Target, the protein annotated as containing a pyridine nucleotide-disulphide oxidoreductase dimerisation domain, from Alphaproteobacteria: MRKKKKFNYYNIPTAVFSYPNYAFVGFSEHEAKKKFTQVEVFKSTFTPLKYSMSKIKSKVFIKLIVSGKQQKIRGIHYIGENAAEIIQGFSVAVVNGLTKKQLDRTLGIHPTSAEEIVTLKNKQY

Starting binder, a 113-residue nanobody (VHH): EVQLVESGGGVVQPGGSLRLSCVASRIDYDIELMAWYRQTPGNQRDWLATITDDKIEFYADSVKGRFTVSRDNAKNTVYLQMNSLRPEDTALYYCRDEIDSYWGQGTLVTVSS

Modelled complex:
């Protein structure tokens, strides 16, 4: 029995327990660009607030992938502490076809690293 | 299917340097999130470094300051520059596509007198 990844579980949240921790749900940027039109990618890199005054230089990287005029969410990728728990929560958005506009109307819990997902404003390549 | 091919391994003296390369076999395959790991006999693979398509770099504490990960997106290639090599760095080095979970076959690095 091969890994579930080859069975095309794009709506299944997945965690890679590496250093740094990584989790995702939905499509990669590469896969989305092959499958959808008008793909847009939003990215953010930051140091969690709880580490901002310390020598610990833990970083978080977030990638949000949307497609079409409605900017339907096609993938969310998170690198950093608690990635699996955060992606588990946000997987509901991907599974239910939420749009970027709907995501952006969600108030973030400050101060958390996860609130960045609902405050992403910068379009990237 | 995509294959990742590591190269650049070899035998080097302590204090020496090596540059490893990892290239994806298909030009139309964009490598997004790439990492380097190493493995010594009888042990699990140890994570060393990760690089995003935006060239954001993450390092294990054990190699920070000595190893540098980089990428050339036009060549679909990721590099690991290893400086100040120690006998403890002797291992089989792998690159990995962290999103699609492809592993390379590995390239051997031996650091000995």
């Amino acid at each position: 029995m091969r890994k579930k990844k080859k069975f095309n579980y794009y709506n299944i949240p997945t965690a890679v327990f590496s250093y740094p921790n990584y989790a995702f749900v939905g499509f990669s940027e590469h896969e989305a660009k092959k499958k959808f039109t008008q793909v847009e990618v939003f990215k953010s890199t930051f140091t969690p607030l709880k580490y901002s005054m310390s020598k610990i230089k833990s970083k978080v990287f977030i990638k949000l992938i949307v497609s079409g005029k409605q900017q339907k969410i096609r993938g969310i990728h998170y690198i950093g502490e608690n990635a699996a728990e955060i992606i588990q929560g946000f997987s509901v958005a991907v599974v239910n076809g939420l749009t970027k506009k709907q995501l952006d109307r969600t108030l973030g819990i400050h101060p958390t690293s996860a609130e960045e997902i609902v405050t992403l404003k910068n379009k990237q390549y | 299917e995509v294959q990742l091919v590591e190269s650049g391994g070899g035998v080097v003296q302590p204090g020496g340097s090596l540059r490893l390369s990892c290239v994806a076999s298909r030009i139309d395959y964009d490598i997004e999130l790439m990492a380097w790991y190493r493995q010594t006999p009888g042990n699990q693979r140890d994570w060393l470094a990760t690089i995003t398509d935006d060239k954001i770099e993450f390092y294990a504490d054990s190699v920070k300051g000595r190893f540098t990960v980089s990428r050339d997106n036009a060549k679909n290639t990721v590099y690991l520059q290893m400086n100040s090599l120690r006998p403890e760095d002797t291992a089989l080095y792998y690159c990995r596509d962290e999103i699609d979970s492809y592993w390379g076959q590995g390239t051997l690095v031996t650091v000995s007198s």

The site on the target comprised strand residues V16, Y22, F24, K43, T45, F61, K63 and I79, loop residues S18, Y19, P20, S28 and K59, and helix residues E29 and H30. None of these binders was made or assayed, so all structures and binding effects are predictions.

Numbering runs sequentially along each chain and follows no antibody scheme. Every substitution was in the binder, and each step was compared with its parent, the best design up to that point.

## Step 1: L33->D

With L33->D in CDR1, predicted binding dropped. The leucine had rested against target Y22 and I79, whereas the aspartate variant could not be placed reliably. A charge was probably costly beside these largely nonpolar side chains. The starting design remained the parent.

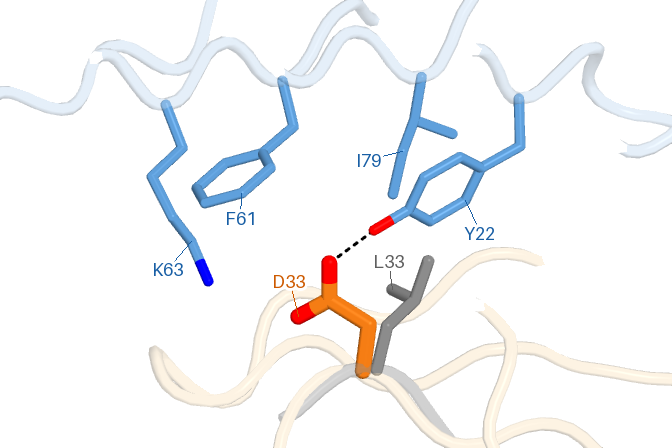
L33->D near target Y22 and I79, with the old side chain gray, the new one orange and target residues blue. The close-ups each come from a single predicted structure, whose polar contacts are dashed; the discussion ignores those that don't recur across predictions.

## Step 2: D53->Q and F58->L

Relative to the parent, these CDR2 substitutions greatly weakened the modelled association. D53 had formed salt bridges with target K43 and K63, while F58 lay against target P20, K59 and I79. The variant had no dependable binding geometry. Losing the charge, the aromatic ring or both could have been responsible, and neither change was kept.

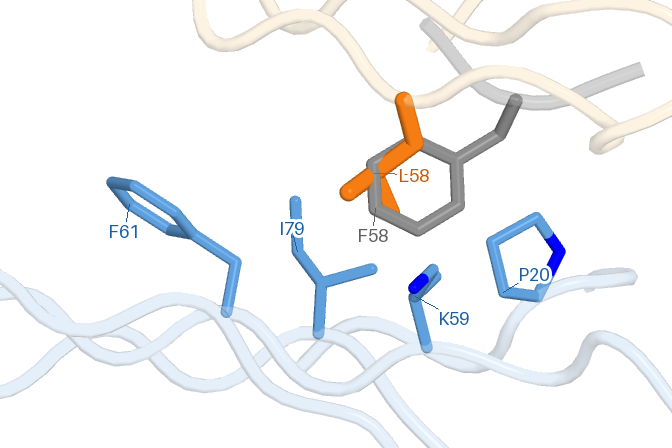
F58->L with target P20, K59, F61 and I79.

## Step 3: I99->L

I99->L in CDR3 was predicted to bind more tightly than the parent. Isoleucine had touched target Y22 and S28; leucine kept only Y22. The binder shifted, bringing its T52 against target I79 and separating its D53 from the like-charged target E29. Moving the side-chain branch outward may have allowed better seating overall. This variant became the parent.

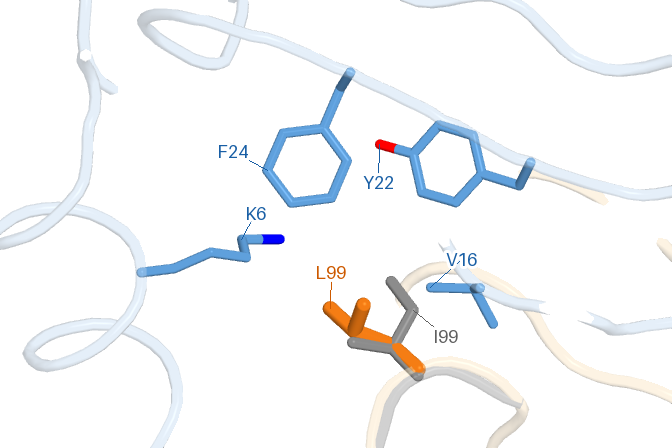
I99->L with target V16, Y22 and F24, the old binder overlaid on the new pose.

## Step 4: F58->W and D100->R

Against the parent, the F58->W and D100->R variant ranked far higher for predicted binding. In CDR2, tryptophan retained phenylalanine's contacts with target P20, K59 and I79, reached F61, and hydrogen-bonded to the K59 backbone. Its larger ring system and NH donor plausibly suited this patch.

CDR3 position 100 had no persistent target contact before or after. Binder L99 gained target F24, while binder T52 left I79. The contacts pointed to tryptophan, but the charge reversal may also have mattered. Both substitutions joined L99 in the new parent.

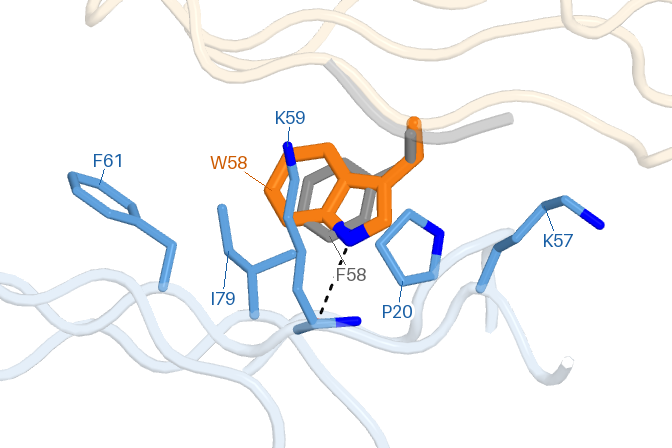
F58->W with target P20, K59, F61 and I79.

## Step 5: D54->E and L99->Y

D54->E in CDR2 with L99->Y in CDR3 was computed to be unfavorable. Position 54 kept its salt bridge to target K43 but lost the one to K63. Where leucine had touched target F24, tyrosine also reached Y22, S28, E31 and H77, hydrogen-bonding to E31. The binder moved, and its D53 approached target E29. The wider contacts apparently did not offset these disturbances, and the pair was dropped.

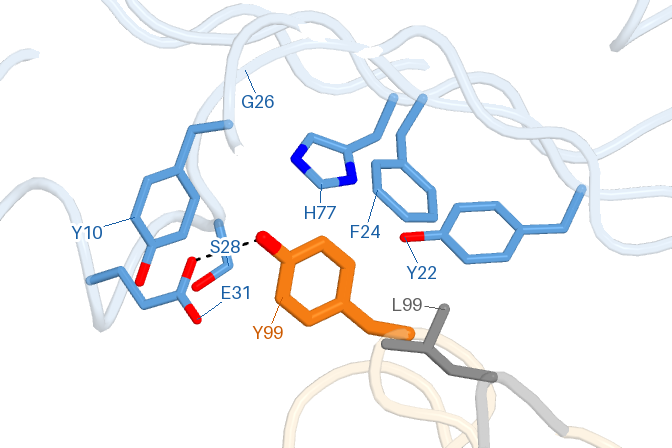
L99->Y with target Y22, F24, S28, E31 and H77.

## Step 6: D54->E

The binder with D54->E alone was a weaker predicted hit than the parent. Like aspartate, glutamate bridged to target K43 and K63, touched F61 and sat near E29; it also lay against K63. These contacts did not explain the loss, although ordering a longer, more flexible side chain may have carried a cost. D54 stayed.

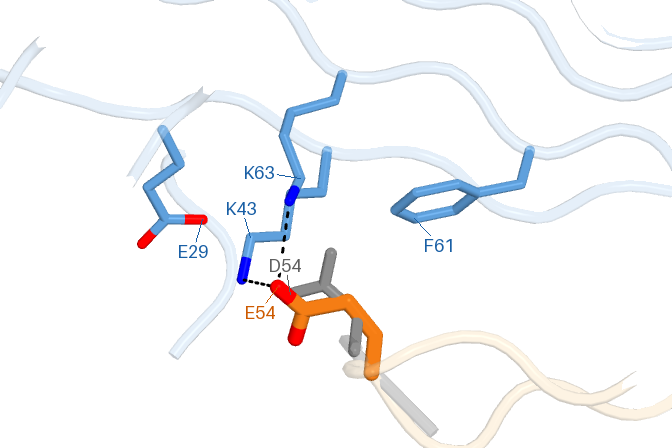
D54->E with target E29, K43, F61 and K63.

## Step 7: T50->I and I56->T

With T50->I and I56->T in CDR2, modelled binding fell sharply. Isoleucine at 50 still touched target P20 but lacked the hydroxyl that had hydrogen-bonded to the Y19 backbone. Threonine at 56 exchanged target F61 for T45 and K59, hydrogen-bonding to T45.

The binder shifted: its E32 gained polar contacts, including a salt bridge to target K63, but its D54 lost the bridge to K43. The new interactions seemingly compensated poorly, and the parent was unchanged.

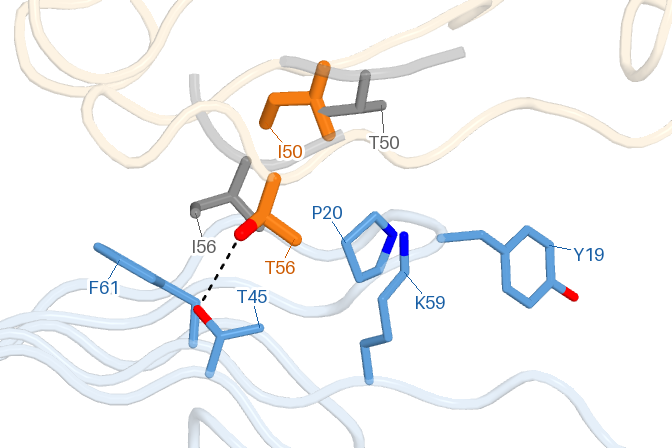
T50->I and I56->T with target Y19, P20, T45, K59 and F61.

## Step 8: E32->L and I56->W

Together, E32->L and I56->W greatly weakened the predicted association. In CDR1, glutamate had only grazed target Y22 and S28, whereas leucine settled against Y22. Tryptophan at 56 touched target F61, as isoleucine had. However, binder D54 lost packing against K43 and F61, and binder W58 lost its hydrogen bond to K59. The added bulk may have displaced neighboring CDR2 residues. Both changes were discarded.

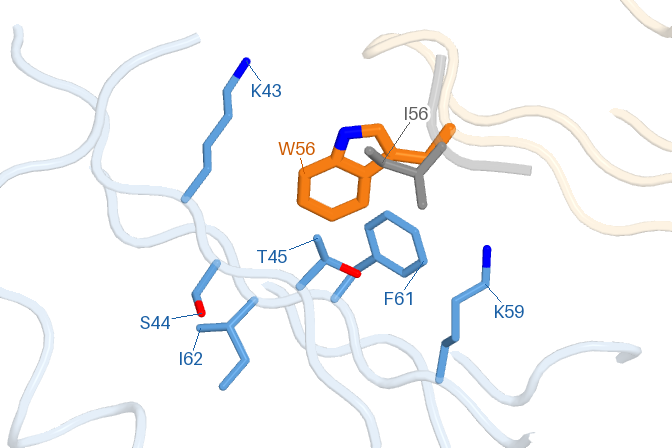
I56->W with target K43, T45, K59 and F61.

## Step 9: I56->Y

I56->Y probably bound more loosely than the parent, according to the prediction. Tyrosine preserved the contact with target F61 and added T45, while binder D30 gained a hydrogen bond to target S28. These gains left the decline unexplained, but the result showed that more contacts need not mean a better fit. I56 was retained.

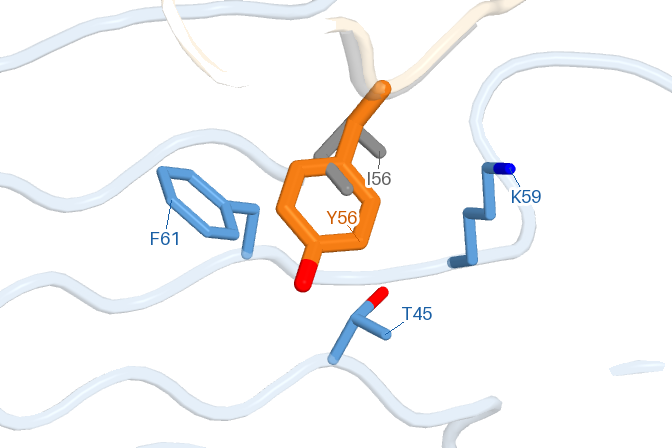
I56->Y with target T45, K59 and F61.

## Step 10: D30->V

The D30->V variant ranked about level with the parent for predicted binding. This CDR1 aspartate had lain against target H30, which valine merely brushed. Removing the charge and loosening the contact made little difference, suggesting that neither contributed much. The parent kept D30.

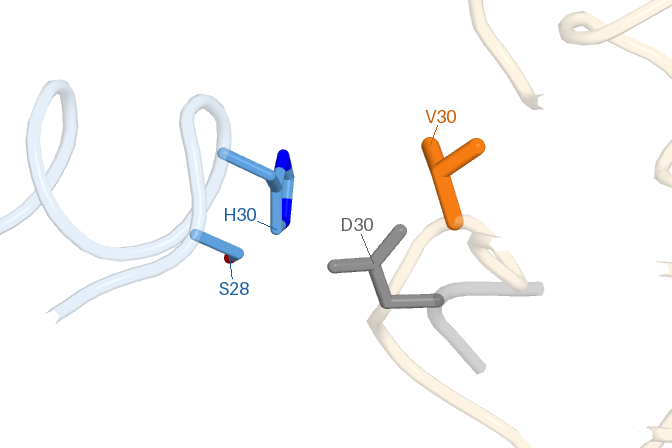
D30->V with target S28 and H30.

## Step 11: I56->V and W58->F

I56->V with W58->F was strongly unfavorable in the prediction. The smaller valine still touched target F61. Restoring phenylalanine at 58 kept target P20, K59 and I79 but gave up F61 and the K59 backbone hydrogen bond. This fitted an important role for tryptophan, though valine could have shared the blame. Neither substitution was carried forward.

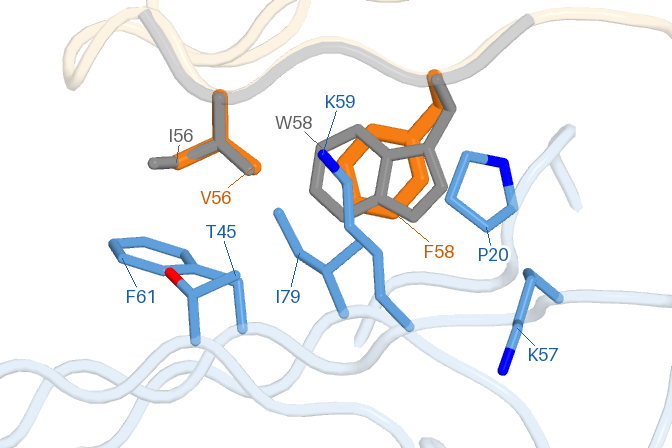
I56->V and W58->F with target P20, K59, F61 and I79.

## Step 12: L33->I

The binder carrying L33->I was a weaker predicted hit than the parent. Leucine had touched target Y22, and isoleucine added I79. The binder shifted, however: its T50 lost the hydrogen bond to target Y19, its E98 left target S18, and its D53 neared target E29. Considered with the aspartate variant, this suggested that position 33 depended on shape as well as hydrophobicity. L33 stayed.

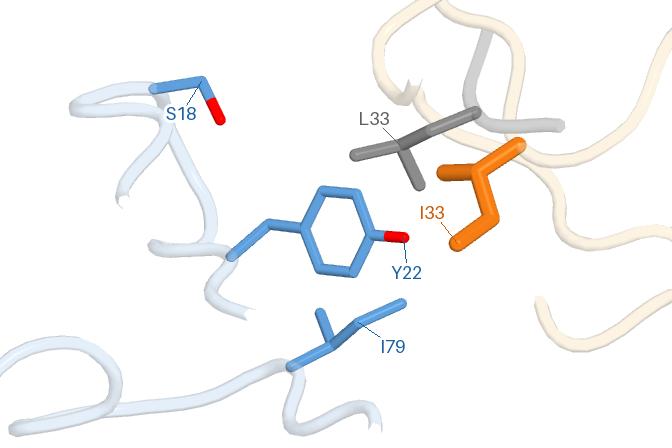
L33->I with target S18, Y22 and I79.

## Step 13: D54->P and I56->D

With D54->P and I56->D, computed binding dropped steeply. Proline touched target K43 but lost the salt bridges and the F61 contact. Aspartate at 56 left F61 to hydrogen-bond with target T45. Binder E32 also replaced binder D53 as a partner of target K63. Lost charge pairing, lost nonpolar packing and proline's backbone constraint could all have contributed. The parent stood.

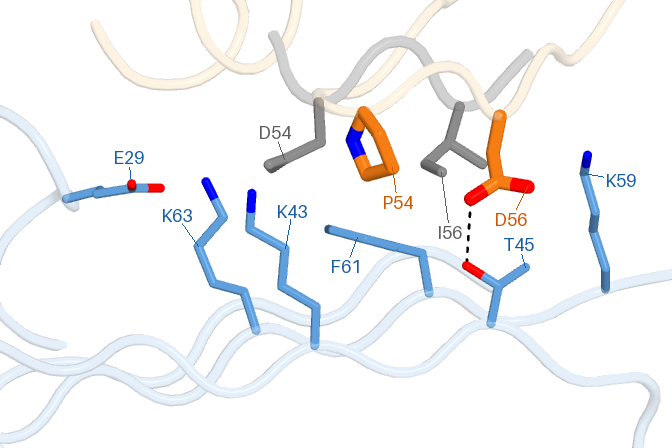
D54->P and I56->D with target K43, T45, F61 and K63.

## Step 14: E57->D and W58->D

Relative to the parent, E57->D and W58->D in CDR2 severely weakened the modelled association. The backbone of E57 had hydrogen-bonded to target K59, which D57 scarcely reached. D58 touched only target Y19, abandoning all of tryptophan's partners. Binder framework residue W47 also lost its hydrogen bond to the Y19 backbone. A small acid was probably a poor match for the surface tryptophan had covered. The pair was rejected.

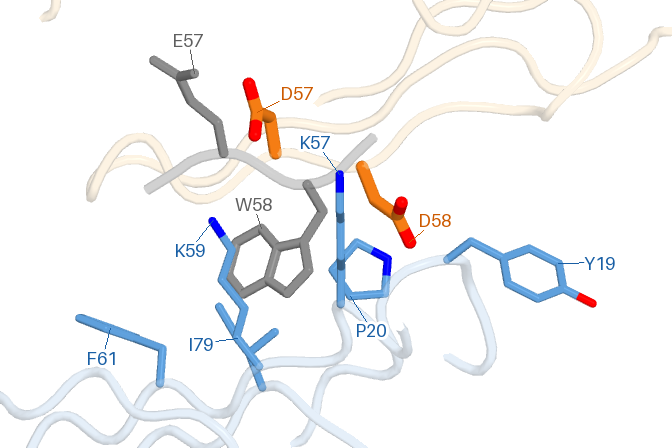
E57->D and W58->D with target Y19, P20, K59, F61 and I79.

## Step 15: D54->Y

D54->Y was expected to bind more loosely than the parent. Tyrosine replaced aspartate's like-charge encounter with target E29 with a hydrogen bond and lay against K43, F61 and K63, but it could form no salt bridges. Since glutamate had also fared worse, both negative charge and short length seemed to matter here. D54 was kept.

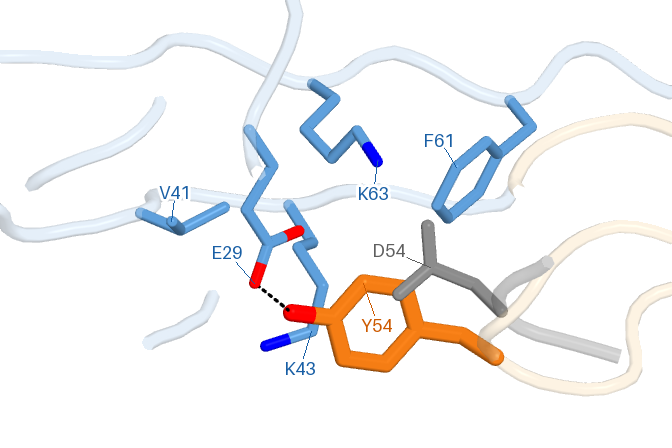
D54->Y with target E29, K43, F61 and K63.

## Step 16: D30->W and I56->F

The D30->W and I56->F variant ranked far below the parent for predicted binding. Tryptophan touched target H30, as aspartate had, and phenylalanine added target T45 to the existing F61 contact. The contacts offered no clear cause. The result echoed the earlier aromatics at 56, but this pairing did not isolate that position. Neither change was adopted.

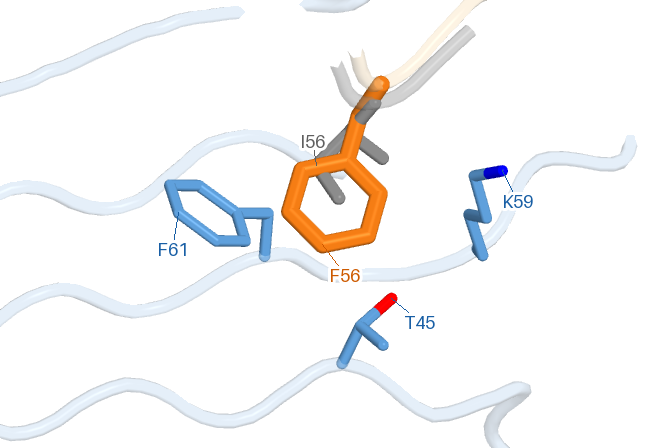
I56->F with target T45, K59 and F61.

## Final design

The best design came from step 4 and carried F58->W, I99->L and D100->R. Its predicted binding was far better than the starting design's, and its interface was modelled with confidence.

Final sequence: EVQLVESGGGVVQPGGSLRLSCVASRIDYDIELMAWYRQTPGNQRDWLATITDDKIEWYADSVKGRFTVSRDNAKNTVYLQMNSLRPEDTALYYCRDELRSYWGQGTLVTVSS

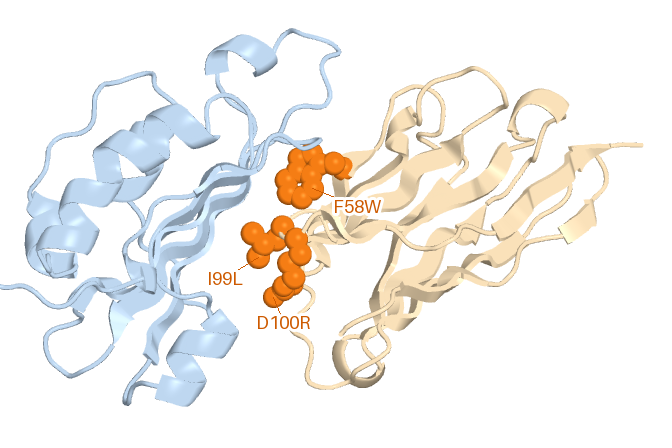
The final complex, with the target pale blue, the binder pale orange and side chains that differ from the start as orange spheres.

## What the target wanted

The predictions favored an interface centered on CDR2. Binder W58 supplied a broad aromatic surface for target P20, K59, F61 and I79, and joined binder E57 in hydrogen-bonding to the K59 backbone. Binder D54 offered a short acid to target K43 and K63, supported at K63 by binder D53. Binder W47 and T50 hydrogen-bonded to the target Y19 backbone.

Medium-sized aliphatic side chains were preferred against the target's aromatics: binder L33 at Y22, I56 at F61 and L99 at F24. Position 30 tolerated valine, and the contribution of R100 remained unresolved.

The predictions argued against charge or beta branching at 33, a longer or neutral residue at 54, and smaller residues at 58. Every variant replacing I56 also fared worse, although only tyrosine was tried alone. Extra contacts were generally not worth disturbing the existing salt bridges and backbone hydrogen bonds.